The target is a HIT domain-containing protein from Candidatus Uhrbacteria. Its site is formed mostly by loops, with a short stretch of helix alongside, and the design facing it is a 77-residue minibinder.

Target sequence: MNDETIFQKILKKEVPADIVAEDDGALAFMDVTPVSPGHVLVIPKGKTGQNLYDTDTDAMAPVWRMVQSIAPRVARALGADGFNIIMNNKAAAGQRVFSPHVHIIPRFEGDGLKSWPKIERRAEEISADAAKIRDALKES

Starting binder: QRVDVRAQRNKYEGTNFYYYIVRIYDRETGRELAEFVEYTSDGEVIEVMRYNYPDAGVSEEALEDIYYEAVDELKNQ

Predicted structure:
């Protein structure tokens, strides 16, 4: 009982939220600590783990469908020039609430939000990364 | 004390729900050291999200104390 996240409490209507879309599998509502005007969160209604590492594809599928359906319209409603879709998986990637949620972040020309800095990576290092990934994906 | 504290109280209109946001920054670098989001209903704390990014100069315990003091001040306004 006491290990519920804030999002699970919102699903149960125990904590209010500004809901903007809802269907049988997903709920979209406003982030109260937004990084941009119109920042929306989309969460699954079904059984989940904490993130993509431990949540079934079936539980997330309604989320992705809702995100694609609403994100352009969210951006347009806010007069945004574009949007980001972000999901943070584990703390190292910036996950702070440990139940799955996808961000829709409207973007505006000149908004000052910075892209991720790039690293130097030589061609042979990229090839080696690719080989490691291919090997890992064969084993499942 | 080497931090800047920004705190706000928000109310969901038509309800007895409030949420408080407290952000704590390193005064010299501007780096975010913590963010707390507390939900209350009828004076009762329902949920607190705690996001601490301490460095050598400010402990997690010190960040927690600052959060409690900031919320207490907002509740007494």
């Amino acid at each position: 009982m006491n290990d519920e996240t804030i999002f699970q409490k919102i699903l149960k209507k125990e904590v209010p939220a500004d809901i903007v879309a809802e269907d049988d599998g997903a709920l979209a509502f406003m982030d109260v600590t937004p990084v941009s005007p119109g920042h929306v969160l989309v969460i699954p209604k079904g059984k989940t783990g904490q993130n993509l590492y431990d949540t079934d594809t079936d539980a997330m599928a309604p989320v992705w469908r809702m995100v694609q359906s609403i994100a352009p319209r969210v951006a347009r409603a806010l007069g945004a020039d574009g949007f980001n879709i972000i999901m943070n998986n584990k703390a190292a990637a910036g996950q702070r609430v440990f139940s799955p949620h996808v961000h829709i972040i409207p973007r505006f020309e000149g908004d000052g939000l910075k892209s991720w800095p790039k690293i130097e990576r030589r061609a042979e290092e990229i090839s080696a990364d690719a080989a490691k990934i291919r090997d890992a994906l064969k084993e499942s | 004390q080497r931090v800047d504290v920004r705190a706000q109280r928000n109310k969901y209109e038509g309800t007895n729900f409030y949420y408080y946001i407290v952000r704590i920054y390193d005064r010299e670098t501007g780096r975010e050291l913590a963010e707390f989001v507390e939900y209350t209903s009828d004076g009762e704390v329902i949920e607190v999200m705690r996001y601490n990014y301490p460095d050598a100069g400010v402990s997690e315990e010190a960040l927690e104390d600052i959060y409690y003091e900031a919320v207490d001040e907002l509740k007494n306004q």

The structures and outcomes here are all computed, and none is measured. Each round tests binder substitutions against the baseline, the best design so far.

What happens with Y39Q, on the binder's third strand? Predicted binding is reduced. Tyr39 rests against the target's Ile6 and Val15, whereas glutamine reaches only Ile6. A broad ring probably covers this hydrophobic pair better than a slim, polar side chain. Tyrosine stays.

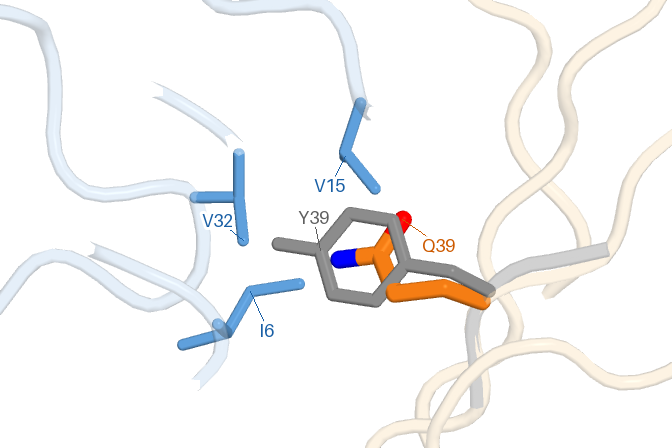
Y39Q beside target Ile6, Val15 and Val32, with the old side chain gray, the new one orange and target residues blue. Here and below, any dashes link polar atoms that lie close in one sampled model; the text goes by what most predictions agree on, which may be fewer bonds.

How does E47R fare on the fourth strand? The variant is far less likely to bind, by the model. Glu47 lies against the target's Ile6 and forms a salt bridge with its Lys9, but with arginine no reliable pose emerges. Placing a positive charge near that lysine is a plausible cause, and the baseline stands.

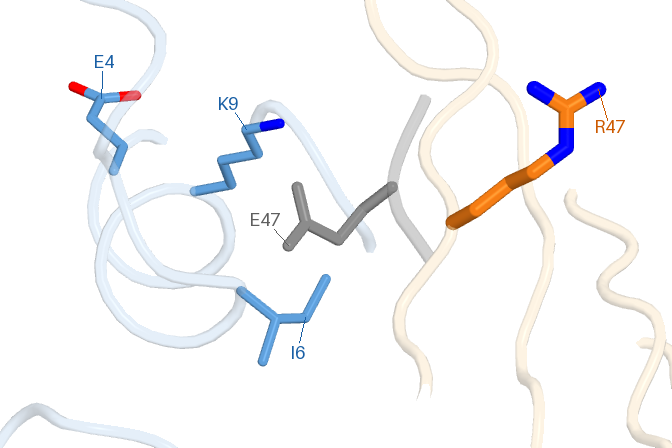
E47R laid onto the earlier design's pose, with target Glu4, Ile6 and Lys9.

What does V37W do on the third strand? It underperforms in silico by a wide margin and is dropped. Val37 only grazes the target's Val32 and Thr33, while tryptophan presses against Thr33. The contacts alone do not explain the loss, though the large ring may be awkward to accommodate.

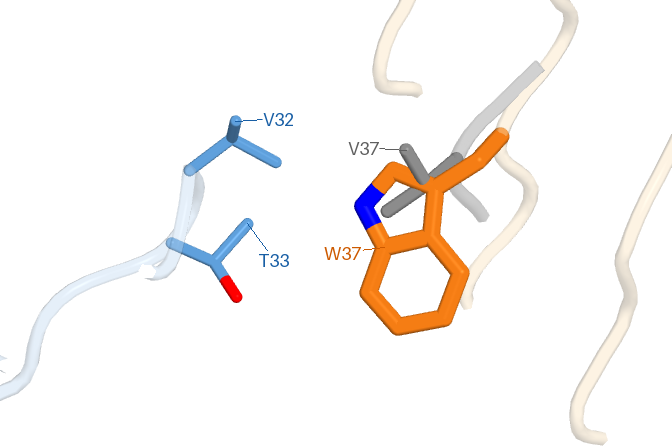
V37W with target Val32 and Thr33.

And E35S, on the same strand? Predicted binding falls. The salt bridge from Glu35 to the target's Arg96 disappears, as does binder Tyr53's hydrogen bond to that arginine. Serine, short and uncharged, makes no lasting contact, which suggests that glutamate helps hold Arg96 in place. Glu35 remains.

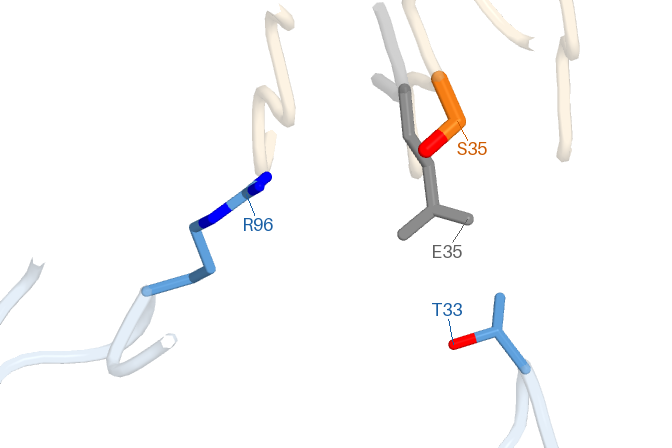
E35S with target Thr33 and Arg96.

What follows when F17W, Y39K and I46Y arrive together? The variant is less likely to bind, by the model, and is set aside. Trp17, on the second strand, keeps phenylalanine's contacts with target Val15 and Pro16. Lys39 still meets target Ile6 and Val15 and adds a hydrogen bond to the Pro16 backbone. On the fourth strand, Tyr46 lies against target Ile6, Lys9 and Val15, replacing Ile46's backbone hydrogen bond to Lys9.

Binder Arg50 now touches target Arg96, but Glu35 and Glu47 lose their salt bridges, and Glu47 leaves target Ile6. Those losses may outweigh the gains, though no single substitution can be blamed.

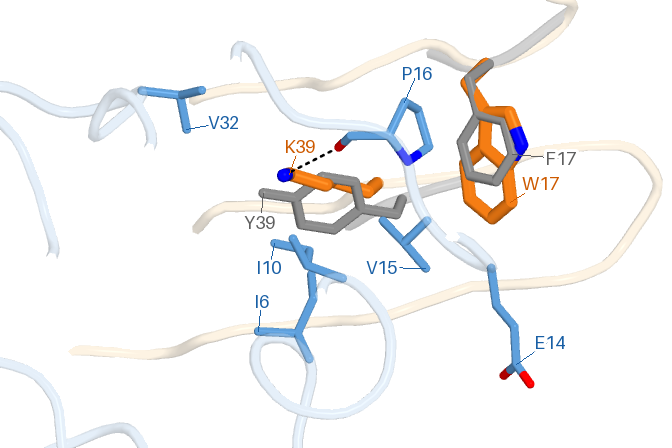
Y39K and F17W with target Ile6, Ile10, Glu14, Val15, Pro16 and Val32.

What about Y19F, on the second strand? Predicted binding is essentially unchanged. Either ring sits against the target's Val32, so the hydroxyl appears to contribute little. The baseline keeps tyrosine.

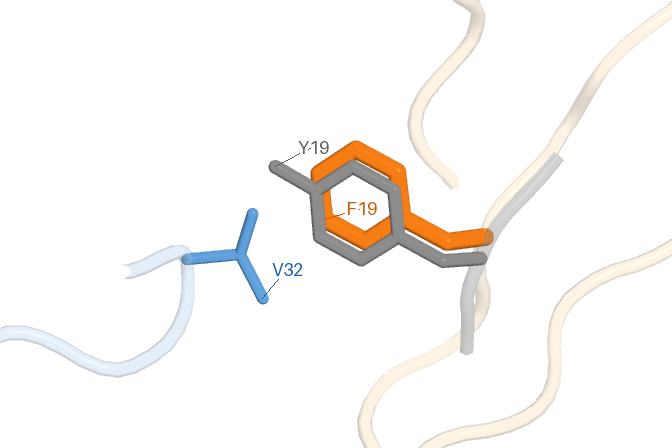
Y19F with target Val32.

How do Y12V, F17Y and E32K fare as a group? Predicted binding is greatly reduced, and all are discarded. In the baseline, loop residue Tyr12 touches target Pro16 and hydrogen-bonds to its backbone, Phe17 covers target Val15 and Pro16, and loop residue Glu32 has no stable partner. The variant cannot be placed with confidence, so the cause stays unresolved.

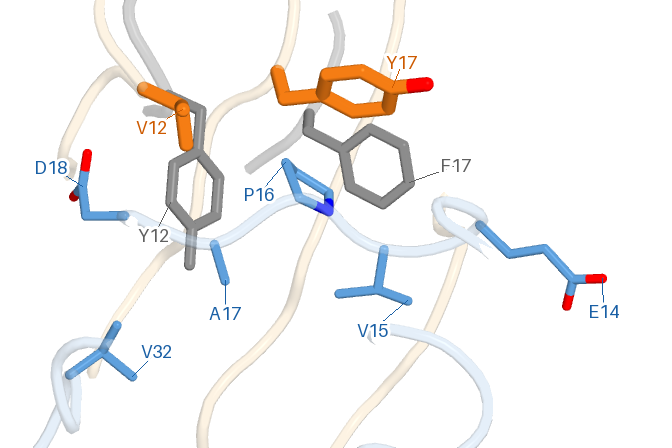
F17Y and Y12V with target Glu14, Val15, Pro16, Ala17, Asp18 and Val32.

What does Y51W do on the fourth strand? It outperforms the baseline in silico and takes its place. Tyr51 leans on the target's Arg96. Tryptophan keeps that contact, extends to Val97 and hydrogen-bonds to the Arg96 backbone. Binder Tyr53 loses its hydrogen bond to the arginine, while Glu32 gains a salt bridge with it. The wider ring probably covers this target loop more fully.

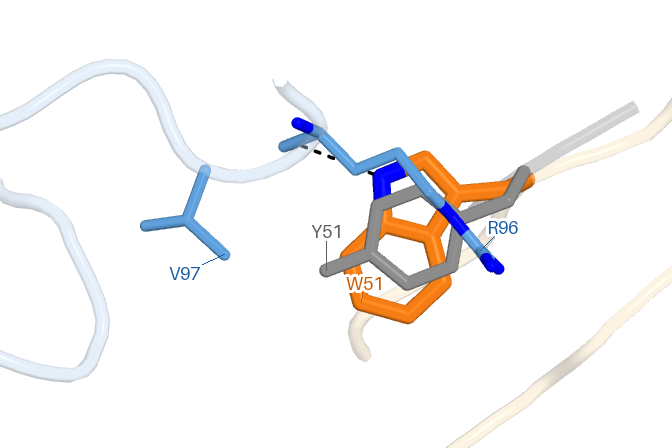
Y51W with target Arg96 and Val97.

With Trp51 in place, how does E35T fare? The design becomes less likely to bind, by the model, so glutamate stays. Threonine gives up the salt bridge to target Arg96 and only brushes Thr33. Binder Glu32's salt bridge also goes, along with the hydrogen bonds from Trp51 and Tyr12 to the target backbone. As with serine, removing this charge seems to unsettle other contacts.

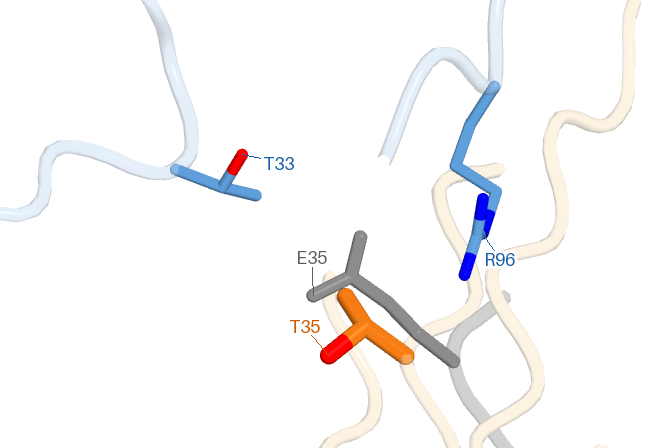
E35T with target Thr33 and Arg96.

What comes of combining Y12F, F17Y and V37Y? The set underperforms badly in silico and is not kept. Phe12 loses tyrosine's hydrogen bond and touches target Pro16 and Val32 instead of Pro16 and Ala17. Tyr17 stays on target Pro16 and adds a hydrogen bond to the Glu14 backbone, while Tyr37 presses on target Thr33, which valine only skims. Binder Glu32 and Trp51 lose hold of target Arg96 and Val97, respectively. Bulk at position 37 is a suspect, given V37W, but is not isolated here.

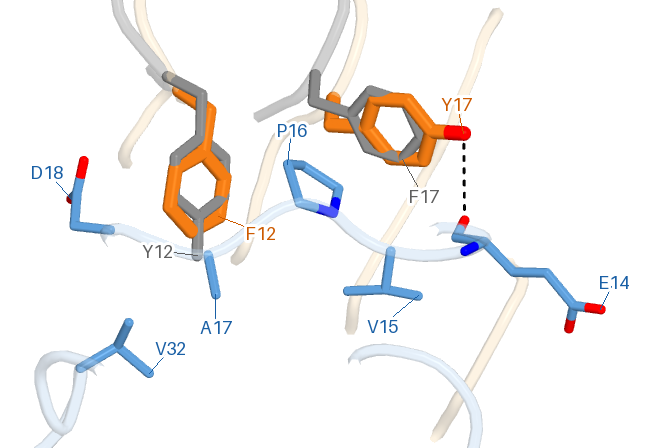
Y12F and F17Y with target Glu14, Val15, Pro16, Ala17, Asp18 and Val32.

And F17Y together with Y19Q and E47S? The design is much less likely to bind, by the model, and the baseline holds. Phe17, Tyr19 and Glu47 normally meet target Pro16, Val32 and Lys9, respectively, but the variant yields no trustworthy complex. Changing these separate footholds at once may be too disruptive, and their individual effects cannot be told apart.

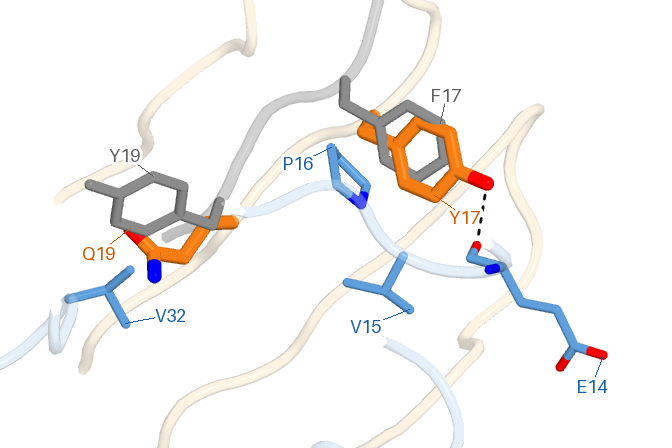
F17Y and Y19Q with target Glu14, Val15, Pro16 and Val32.

What is the effect of Y12H, Y19M and Y39A? Predicted binding is reduced, and none carries forward. His12 still touches target Pro16 and Ala17 but lacks tyrosine's hydrogen bond, and Met19 preserves the contact with target Val32. Ala39 falls short of target Ile6 and Val15. Binder Arg23 settles against target Thr33, while Trp51 leaves target Val97. Uncovering the hydrophobic pair would fit the Y39Q result, although the other substitutions may contribute.

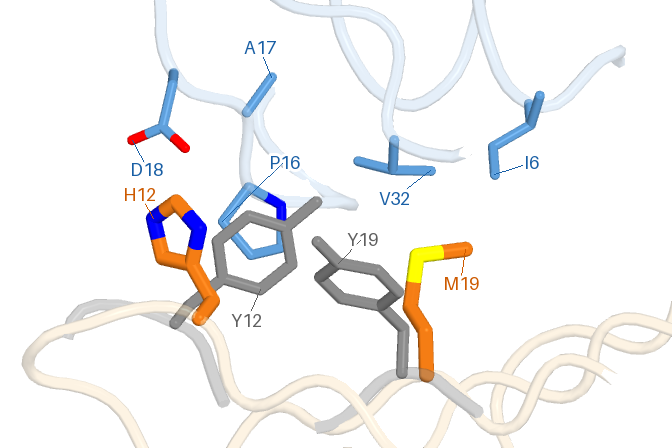
Y12H and Y19M with target Ile6, Pro16, Ala17, Asp18 and Val32.

What does Y12F do alone? Predicted binding is improved, making this the new baseline. Phenylalanine cannot hydrogen-bond to the target's Pro16 backbone, but it keeps the contacts with Pro16 and Ala17 and adds Val32. A nonpolar ring seems to suit this nonpolar patch. The earlier failure of the set containing Y12F therefore points toward F17Y, V37Y or the combination.

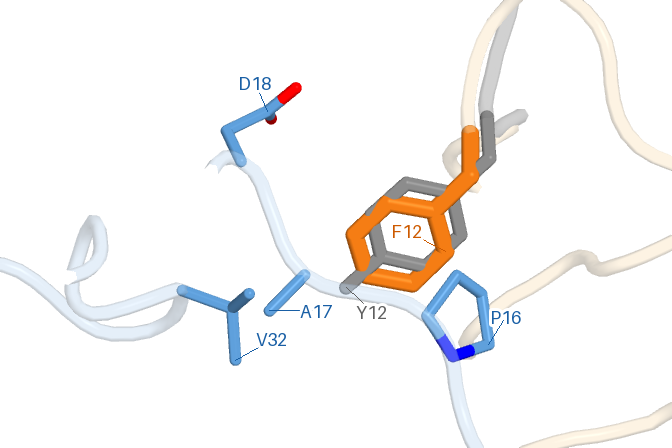
Y12F with target Pro16, Ala17, Asp18 and Val32.

How do R23I, E35D and E47R fare together? They underperform in silico and are left behind. On the second strand, Ile23 loses arginine's faint contact with target Thr33, while Asp35 preserves the salt bridge to target Arg96. Arg47 hydrogen-bonds to the target's Glu4 backbone, but leaves Ile6 and puts a like charge beside Lys9, where glutamate makes a salt bridge. Binder Phe12 also slips off target Val32. Repulsion is a reasonable suspect, given the result for E47R alone.

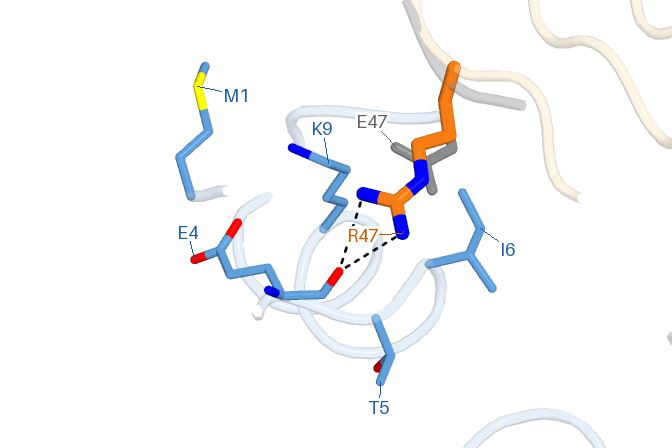
E47R with target Met1, Glu4, Thr5, Ile6 and Lys9.

What about M49D, on the fourth strand? Predicted binding drops, so methionine stays. Aspartate still touches the target's Ile6, and binder Ile46 gains a backbone hydrogen bond to target Lys9, but Trp51 loses its hydrogen bond to the target's Arg96 backbone. A carboxylate probably pays a price for shedding water beside a hydrophobic side chain.

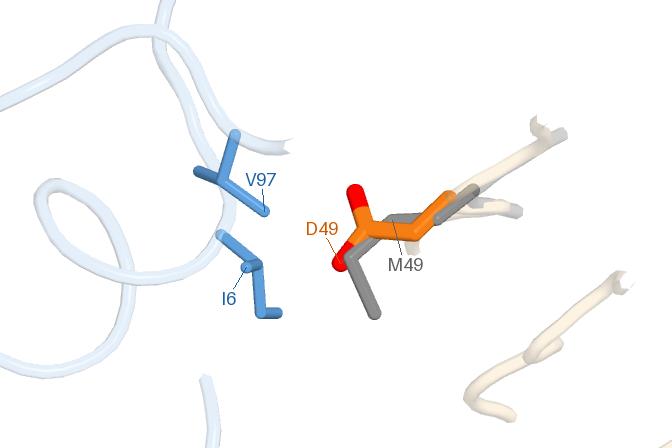
M49D with target Ile6 and Val97.

What happens when F17W joins E47F and A56S? The variant is more likely to bind, by the model, and becomes the baseline. Trp17 covers target Val15 and Pro16, as phenylalanine does. Phe47 gives up glutamate's salt bridge but keeps the contacts with target Ile6 and Lys9 and adds Thr5. Loop position 56 makes no stable target contact as alanine or serine.

Binder Met49 shifts from target Ile6 to Val97, and Trp51 loses its hydrogen bond to the target backbone. Broader packing may compensate for the lost polar contacts, but no substitution can take the credit alone, and F17W also appears in an earlier set that underperforms.

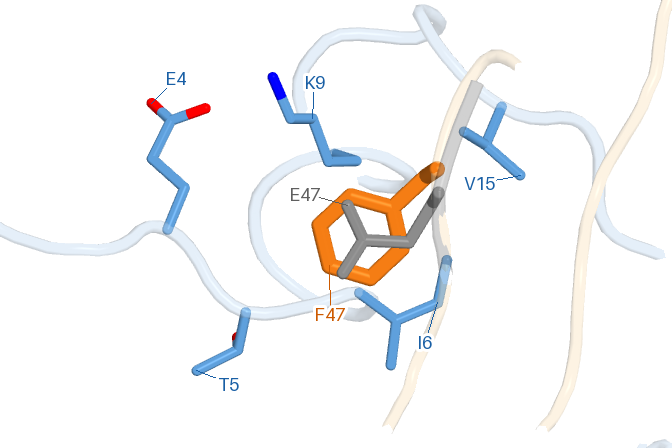
E47F with target Glu4, Thr5, Ile6, Lys9 and Val15.

The best design overall carries Y12F, F17W, E47F, Y51W and A56S. Its modelled interface is confident, and its predicted binding is greatly improved over the start.

Final binder: QRVDVRAQRNKFEGTNWYYYIVRIYDRETGRELAEFVEYTSDGEVIFVMRWNYPDSGVSEEALEDIYYEAVDELKNQ

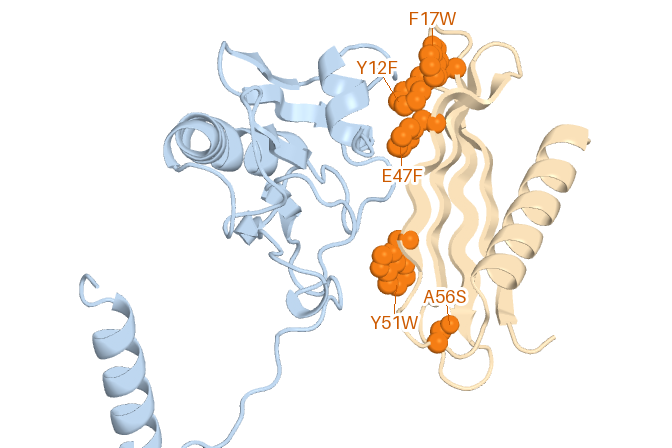
The whole final complex, with the target pale blue, the binder pale orange and side chains that differ from the start as orange spheres.

For this target, the predictions favor aromatic side chains over its nonpolar patches. Binder Phe12 and Trp17 cover target Pro16, reaching Val32 and Val15, respectively. Tyr39 spans target Ile6 and Val15, and either tyrosine or phenylalanine at binder position 19 suits target Val32. Phe47 lies along target Thr5, Ile6 and Lys9, so a salt bridge there appears optional. Binder Ile21 and Met49 add hydrophobic contact with target Thr33 and Val97. At the target's Arg96, the predictions favor the broad ring of Trp51 and an acid at binder position 35, with Glu32 also forming a salt bridge.

They disfavor arginine at binder position 47, bulky rings at 37, aspartate at 49, small neutral residues at 35 and giving up the ring at 39. Tyrosine at 17 occurs only in sets with much poorer predicted binding, though it is never tested alone.